Our target is 2-oxo-4-hydroxy-4-carboxy-5-ureidoimidazoline decarboxylase, an enzyme of uric acid breakdown. The site is a patch of helices and loops that mixes hydrophobic side chains, charges and exposed backbone.

Here is the target: MTRLTLDRVNDLGGEEFVRRFGSLYEHSPWVAEAAEKERPFGSLGEMSAAFSRAVREASPEKQVALVRAHPDLAGKAALAGELTEESAREQSSAGLDRLSPEEFETFTQVNREYREKFDIPMVVAVRDHTKESIIAQAKARLGNTREQELETALGEIDKIARIRLADLVEAGEEK

And here is our starting design, a 63-residue helical minibinder: SNLEEEVEYMMSLYRGISKEELRELLAKNIRTIERNAGKGISPRFAFRLLVIYIALKRSIAQR

Predicted structure:
Amino acid sequence: MTRLTLDRVNDLGGEEFVRRFGSLYEHSPWVAEAAEKERPFGSLGEMSAAFSRAVREASPEKQVALVRAHPDLAGKAALAGELTEESAREQSSAGLDRLSPEEFETFTQVNREYREKFDIPMVVAVRDHTKESIIAQAKARLGNTREQELETALGEIDKIARIRLADLVEAGEEK
Amino acid sequence: SNLEEEVEYMMSLYRGISKEELRELLAKNIRTIERNAGKGISPRFAFRLLVIYIALKRSIAQR
Repeated sequence: MTRLTLDRVNDLGGEEFVRRFGSLYEHSPWVAEAAEKERPFGSLGEMSAAFSRAVREASPEKQVALVRAHPDLAGKAALAGELTEESAREQSSAGLDRLSPEEFETFTQVNREYREKFDIPMVVAVRDHTKESIIAQAKARLGNTREQELETALGEIDKIARIRLADLVEAGEEK
Repeated sequence: SNLEEEVEYMMSLYRGISKEELRELLAKNIRTIERNAGKGISPRFAFRLLVIYIALKRSIAQR
């Protein structure tokens, strides 16, 4: 509803900070725990960078666990309604809640191929994508090495978090 | 769209899924409904959870 100002973000207690921002990174509140220690933030960009840095400096095991916490696009979580409200809204924005059965099968095959190669779910920041552009991105990414694809997935996760953050915090002129 | 149209859409996606797997999906759906009970979720999100619940129940009954 009403977005927080950056000043208010900087004044939150640590526990409330994590409560409000711990879900920016799927099921990974430890990212917010690390990022709050870098307050005060002078801009939304600085705040986003603090979260991203916490992920980049984490162990490979934590990075993979973060990626694996994300649902498949148009997958079993969507079929069960198991998505978070944020994830459901994000997938809906790309039309993934209105796939024909044939289109759904296409996503099922893409998800299977991707997981067979990389052993992680395919993560895409879908806000400005179409279902067609997501499929194209998936096919291109199947050409990456495992190391390249972990980096790509973490970059997409940062984009998702930045989009979610912009819904929660005003882009103020605070510096 | 109306409730029946949304339920029929979801049922079209469940075609070919075994009764056992549908029960697993229903269990996940129910846990998600319970987890969000009383938490002020949007009407659209609540409606979608209901549509999926109904569609799963009907698909299981038809197997």

Every structure and binding outcome we discuss is a computer prediction, and none is measured. Each trial edits the best design so far, which we call the parent.

## Trial 1: L13Y

Think of L13Y as a large downgrade to predicted binding. Binder Leu13, on helix 1, nestles against target Leu79, Pro101 and Phe104. With tyrosine, no reliable pose emerges, so perhaps this parent cannot accommodate the larger, more polar side chain. We keep leucine.

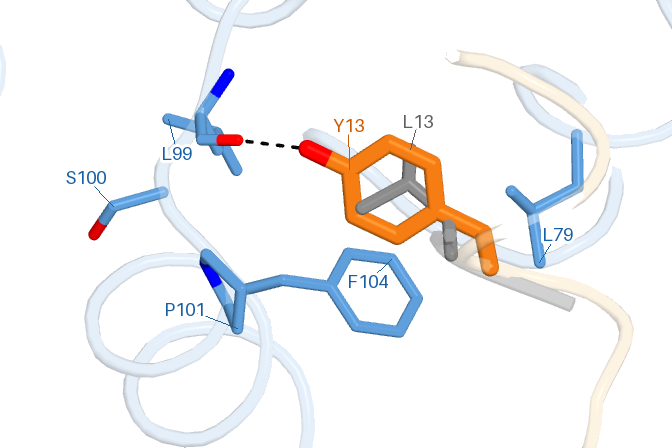
L13Y, with the old side chain gray, the new one orange, and target residues including Leu79, Pro101 and Phe104 blue. Dashes in these pictures mark polar contacts in a single prediction; the text goes by what most predictions agree on, which may be fewer bonds.

## Trial 2: Y9I+L13R+L25F

Following Y9I+L13R+L25F, we expect much weaker binding than the parent's. Binder Tyr9 hydrogen-bonds to the backbone of target Asp97 and Leu99, which isoleucine's side chain cannot do. Arginine brings charge to a hydrophobic patch, and phenylalanine adds bulk beside target Leu79 and Ala80. The pose is uncertain, and we cannot divide the blame.

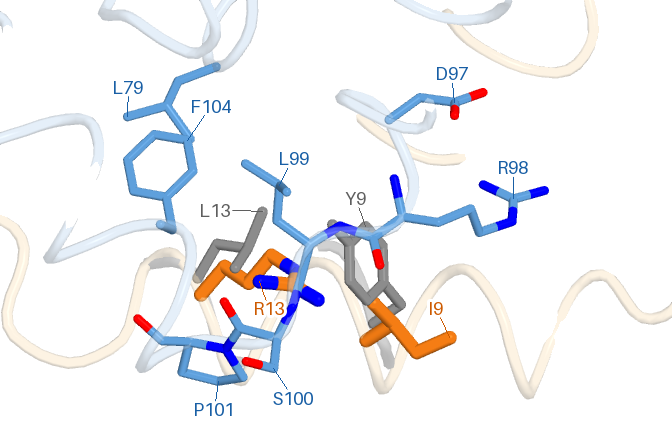
L13R and Y9I on the parent's pose, near target Leu79, Asp97 and Leu99.

## Trial 3: E6D+L13K+R48K

Predicted affinity after E6D+L13K+R48K stands far below the parent's. Binder Glu6 forms a salt bridge with target Arg98, and aspartate has less reach. Binder Arg48 only grazes the target. Charge at position 13 is again a suspect, but with combined edits and no dependable pose, that is inference.

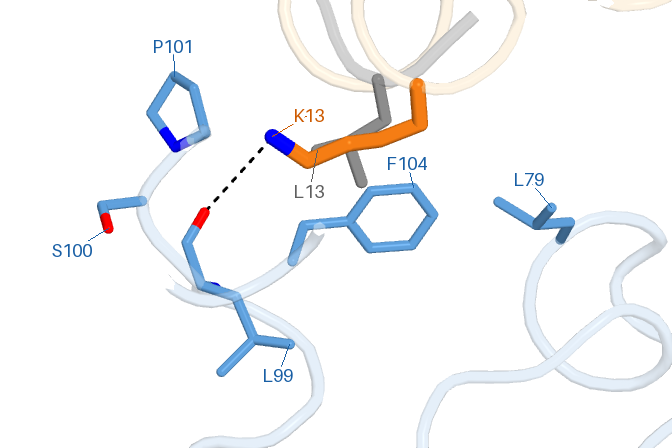
L13K beside target Leu79, Pro101 and Phe104.

## Trial 4: Y9R

Variant Y9R is predicted to roughly preserve affinity. Arginine gives up tyrosine's hydrogen bonds but still lies against target Arg98. Binder Glu6 loses its salt bridge, while binder Arg48 gains a hydrogen bond to the backbone of target Asp97. These changes may cancel, and the parent stays.

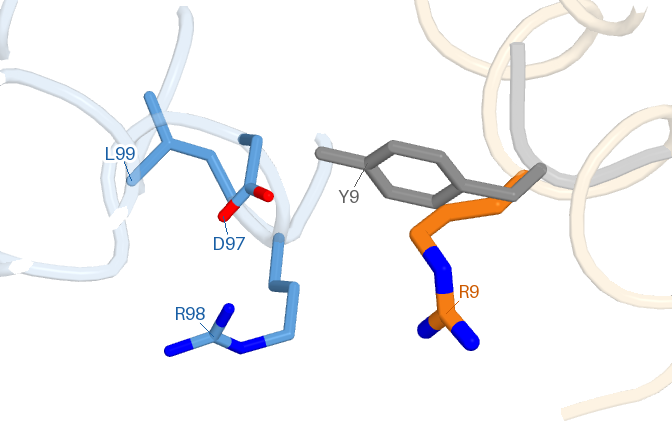
Y9R beside target Asp97, Arg98 and Leu99.

## Trial 5: Y14F+L25T+N29I

Think of Y14F+L25T+N29I as a downgrade to modelled binding. Binder Tyr14 and Asn29 hydrogen-bond to the backbone of target Leu79 and Ala80, respectively. Neither replacement side chain can do that, and threonine offers less hydrophobic surface than Leu25. Any of these could explain why the binder finds no clear placement.

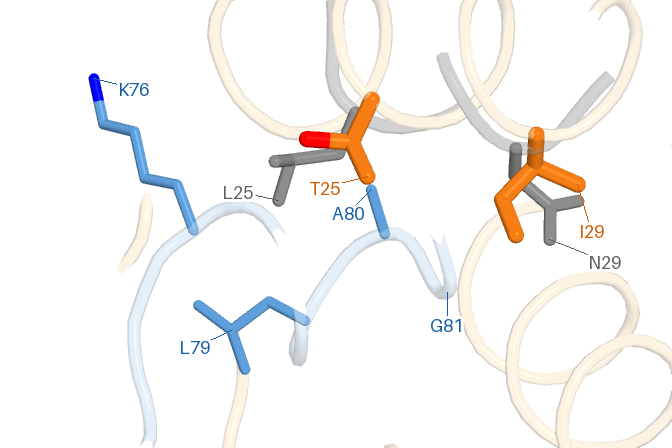
L25T and N29I on the parent's pose, near target Leu79 and Ala80.

## Trial 6: L13F

Following L13F, the target is predicted to be bound less well than by the parent. The ring reaches target Leu79 and Phe104 but misses Pro101, and binder Leu25 slips off Leu79. New hydrogen bonds elsewhere apparently do not make up for the altered packing.

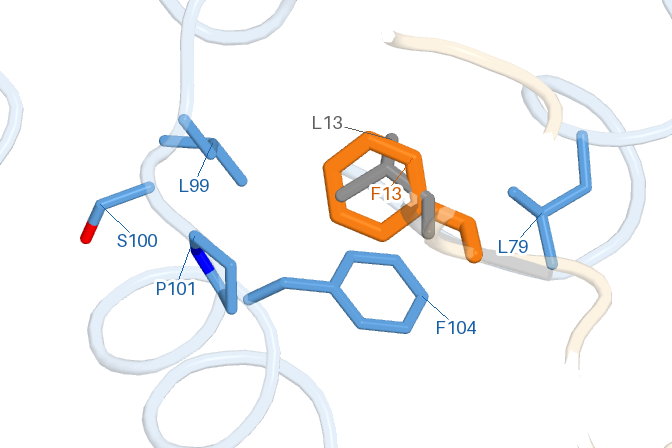
L13F beside target Leu79, Pro101 and Phe104.

## Trial 7: Y14V+F45N+R48V

Computed affinity after Y14V+F45N+R48V falls far below the parent's. Along with the peripheral Arg48, the binder loses two rings: Tyr14 against target Leu79, and Phe45 against target Thr84, Glu85 and Ala88. Smaller side chains plausibly leave those surfaces uncovered, though we have no trustworthy pose to check.

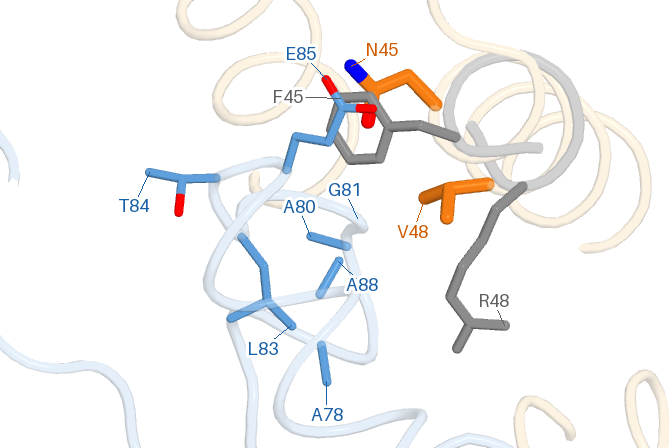
F45N and R48V on the parent's pose, near target Thr84, Glu85 and Ala88.

## Trial 8: F45Y

Variant F45Y is predicted to enhance affinity. On binder helix 3, the ring still rests on target Thr84, Glu85 and Ala88, and now hydrogen-bonds to the backbone of Leu83. Other contacts shift too, but the likely benefit is a hydroxyl that finds a partner while the ring keeps its packing. This becomes our parent.

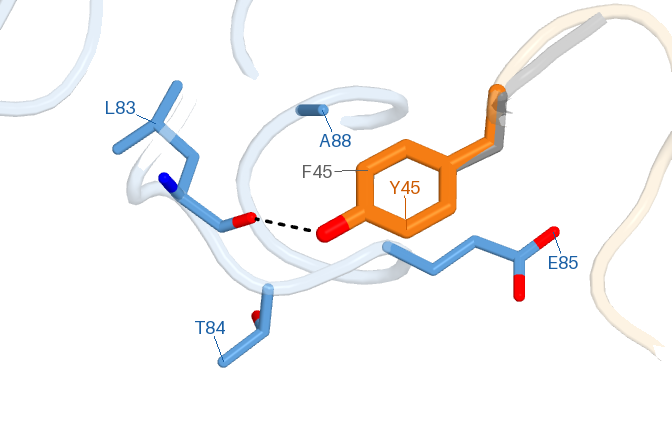
F45Y beside target Leu83, Thr84, Glu85 and Ala88.

## Trial 9: L13Y

Think of L13Y, on this new parent, as a large predicted downgrade. Tyrosine keeps target Leu79 and Phe104, loses Pro101 and hydrogen-bonds to the backbone of Leu99. Meanwhile, binder Tyr9 stops packing against that leucine. The two tyrosines may compete for room, though the contacts hardly explain so large a drop.

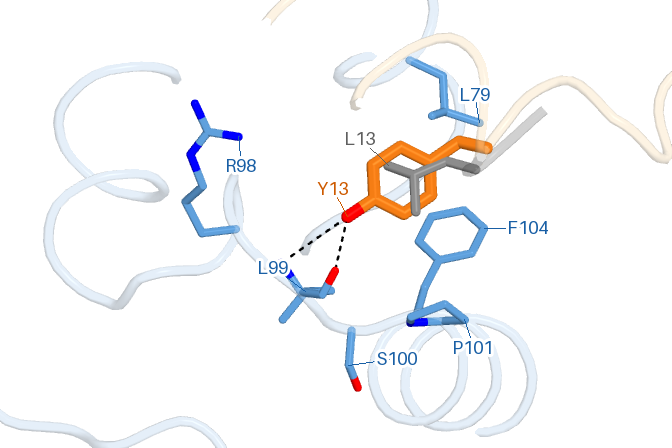
L13Y beside target Leu79, Leu99 and Phe104.

## Trial 10: L56F

Following L56F, we expect far poorer binding than the parent's. Binder Leu56, on helix 3, only brushes target Leu79, yet the variant has no convincing pose. That light contact explains little; perhaps the ring disturbs the binder's own packing.

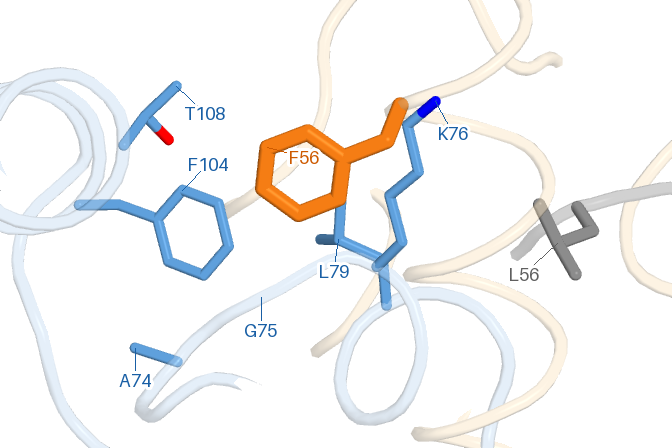
L56F on the parent's pose, near target Lys76, Leu79 and Phe104.

## Trial 11: L25F

Modelled affinity after L25F stands far below the parent's. Binder Leu25, on helix 2, sits against target Ala80. With phenylalanine the placement becomes uncertain, suggesting that the ring fits poorly among this parent's side chains.

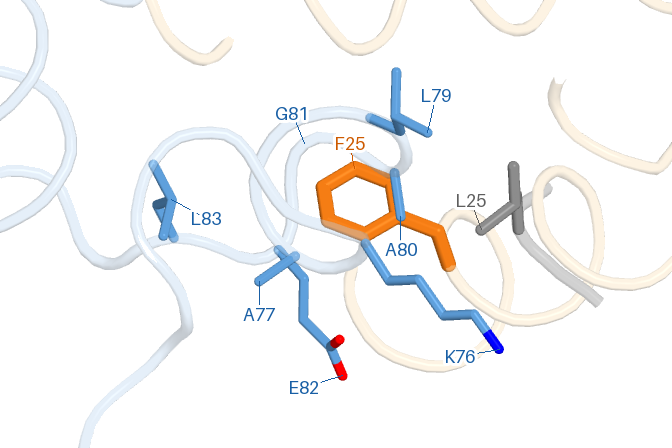
L25F on the parent's pose, near target Lys76, Leu79 and Ala80.

## Trial 12: Y9R+L13Y+L25F

Variant Y9R+L13Y+L25F is predicted to enhance affinity greatly, and becomes the parent. Binder Tyr13 now lies against target Leu79, Leu99 and Phe104 and hydrogen-bonds to the Leu99 backbone. Binder Phe25 spreads across target Lys76, Leu79 and Ala80, while Arg9 leans on target Arg98.

Remember that, tried singly, Y9R is neutral and the other two are large setbacks. Perhaps replacing Tyr9 frees target Leu99 for Tyr13, letting the binder settle in a way that suits Phe25. We can credit only the combination.

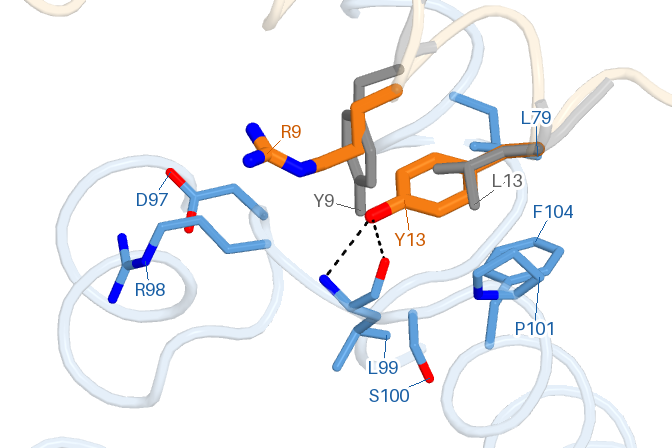
L13Y and Y9R beside target Leu79, Arg98, Leu99 and Phe104.

## Trial 13: F25Y+N29E+I41H

Think of F25Y+N29E+I41H as a downgrade to predicted binding. In a binder loop, His41 gains a hydrogen bond to target Glu85, and position 29 keeps its backbone-to-backbone bond with target Ala80. But Tyr25 loses target Lys76, and binder Leu49 loses target Gly81. Lost packing may outweigh the new bond, or Glu29 may be unwelcome near target Glu82.

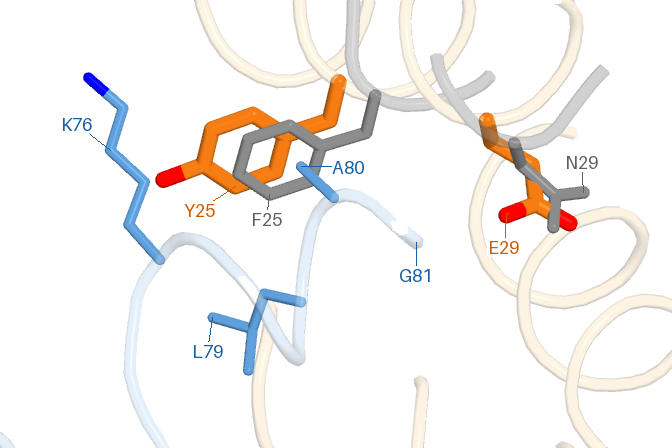
F25Y and N29E beside target Lys76, Leu79, Ala80 and Gly81.

## Trial 14: Y14D

Following Y14D, the target is expected to be held far more weakly than by the parent. Binder Tyr14 both covers target Leu79 and hydrogen-bonds to its backbone. Short, charged aspartate probably does neither job, and no reliable pose remains.

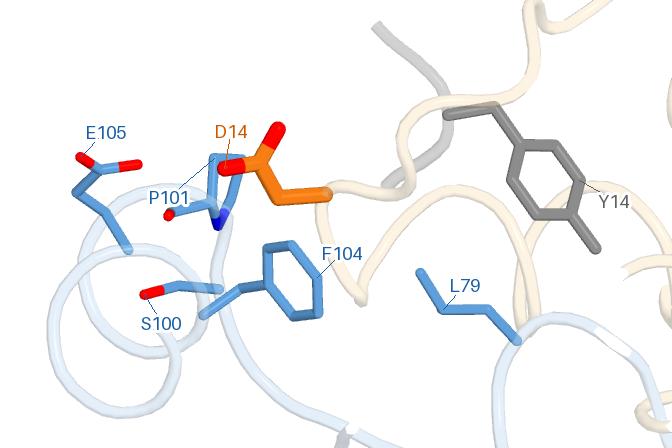
Y14D on the parent's pose, near target Leu79, Pro101 and Phe104.

## Trial 15: R15Y+E21F+R48M

Predicted affinity after R15Y+E21F+R48M lands far below the parent's. Binder Arg15 has no stable target contact and Arg48 only marginal ones, whereas Glu21 forms a salt bridge with target Lys76. Removing that charge pair is a plausible cause, but the edit is not isolated and the pose is unresolved.

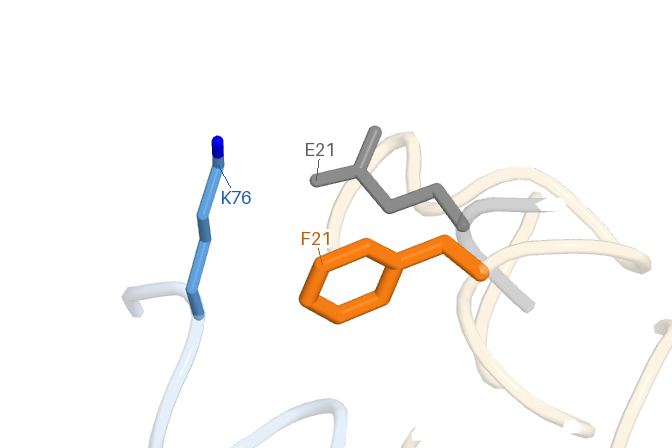
E21F on the parent's pose, near target Lys76.

## Trial 16: K28N

Variant K28N is modelled as roughly affinity-preserving. Binder Lys28 touches target Ala80 and forms a salt bridge with Glu82; asparagine hydrogen-bonds to that glutamate instead. Binder Glu21 also loses its salt bridge, which suggests neither charge pair is essential. We keep the parent.

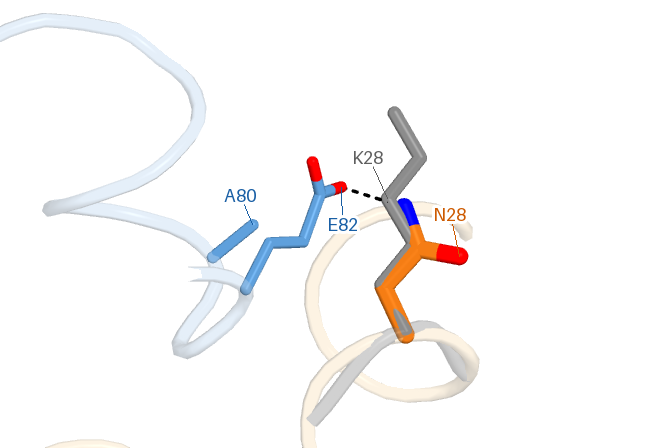
K28N beside target Ala80 and Glu82.

## What this target wants

Our best design comes from trial 12, carries Y9R+L13Y+L25F+F45Y, and is predicted to bind far better than the start.

Here is its sequence: SNLEEEVERMMSYYRGISKEELREFLAKNIRTIERNAGKGISPRYAFRLLVIYIALKRSIAQR

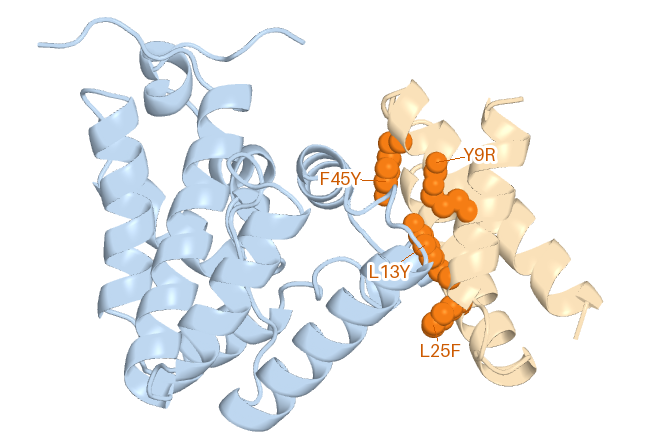
The final complex, with the target pale blue, the binder pale orange, and side chains that differ from the start as orange spheres.

The predictions favor surrounding target Leu79 with hydrophobic and aromatic side chains, here binder Met10, Tyr13, Tyr14 and Phe25. They also favor tyrosines that both pack and reach target backbone: Tyr13 to Leu99, Tyr14 to Leu79, and Tyr45 to Leu83. Take Arg9, Tyr13 and Phe25 as a set, because either ring introduced alone does badly.

Around that core, the favored design meets target charges with polar partners: binder Glu21 for Lys76, lysine or asparagine at 28 for Glu82, and Ser42 for Glu85. Binder Asn29 and Thr32 hydrogen-bond to the backbone of target Ala80 and Gly81, while the binder's aliphatic Leu49 and Ile52 cover that glycine.

Finally, the predictions discourage aspartate at binder position 14 and phenylalanine at 56. Less directly, through combined edits, they also argue against positive charge at 13 and small side chains in place of the rings at 14 and 45.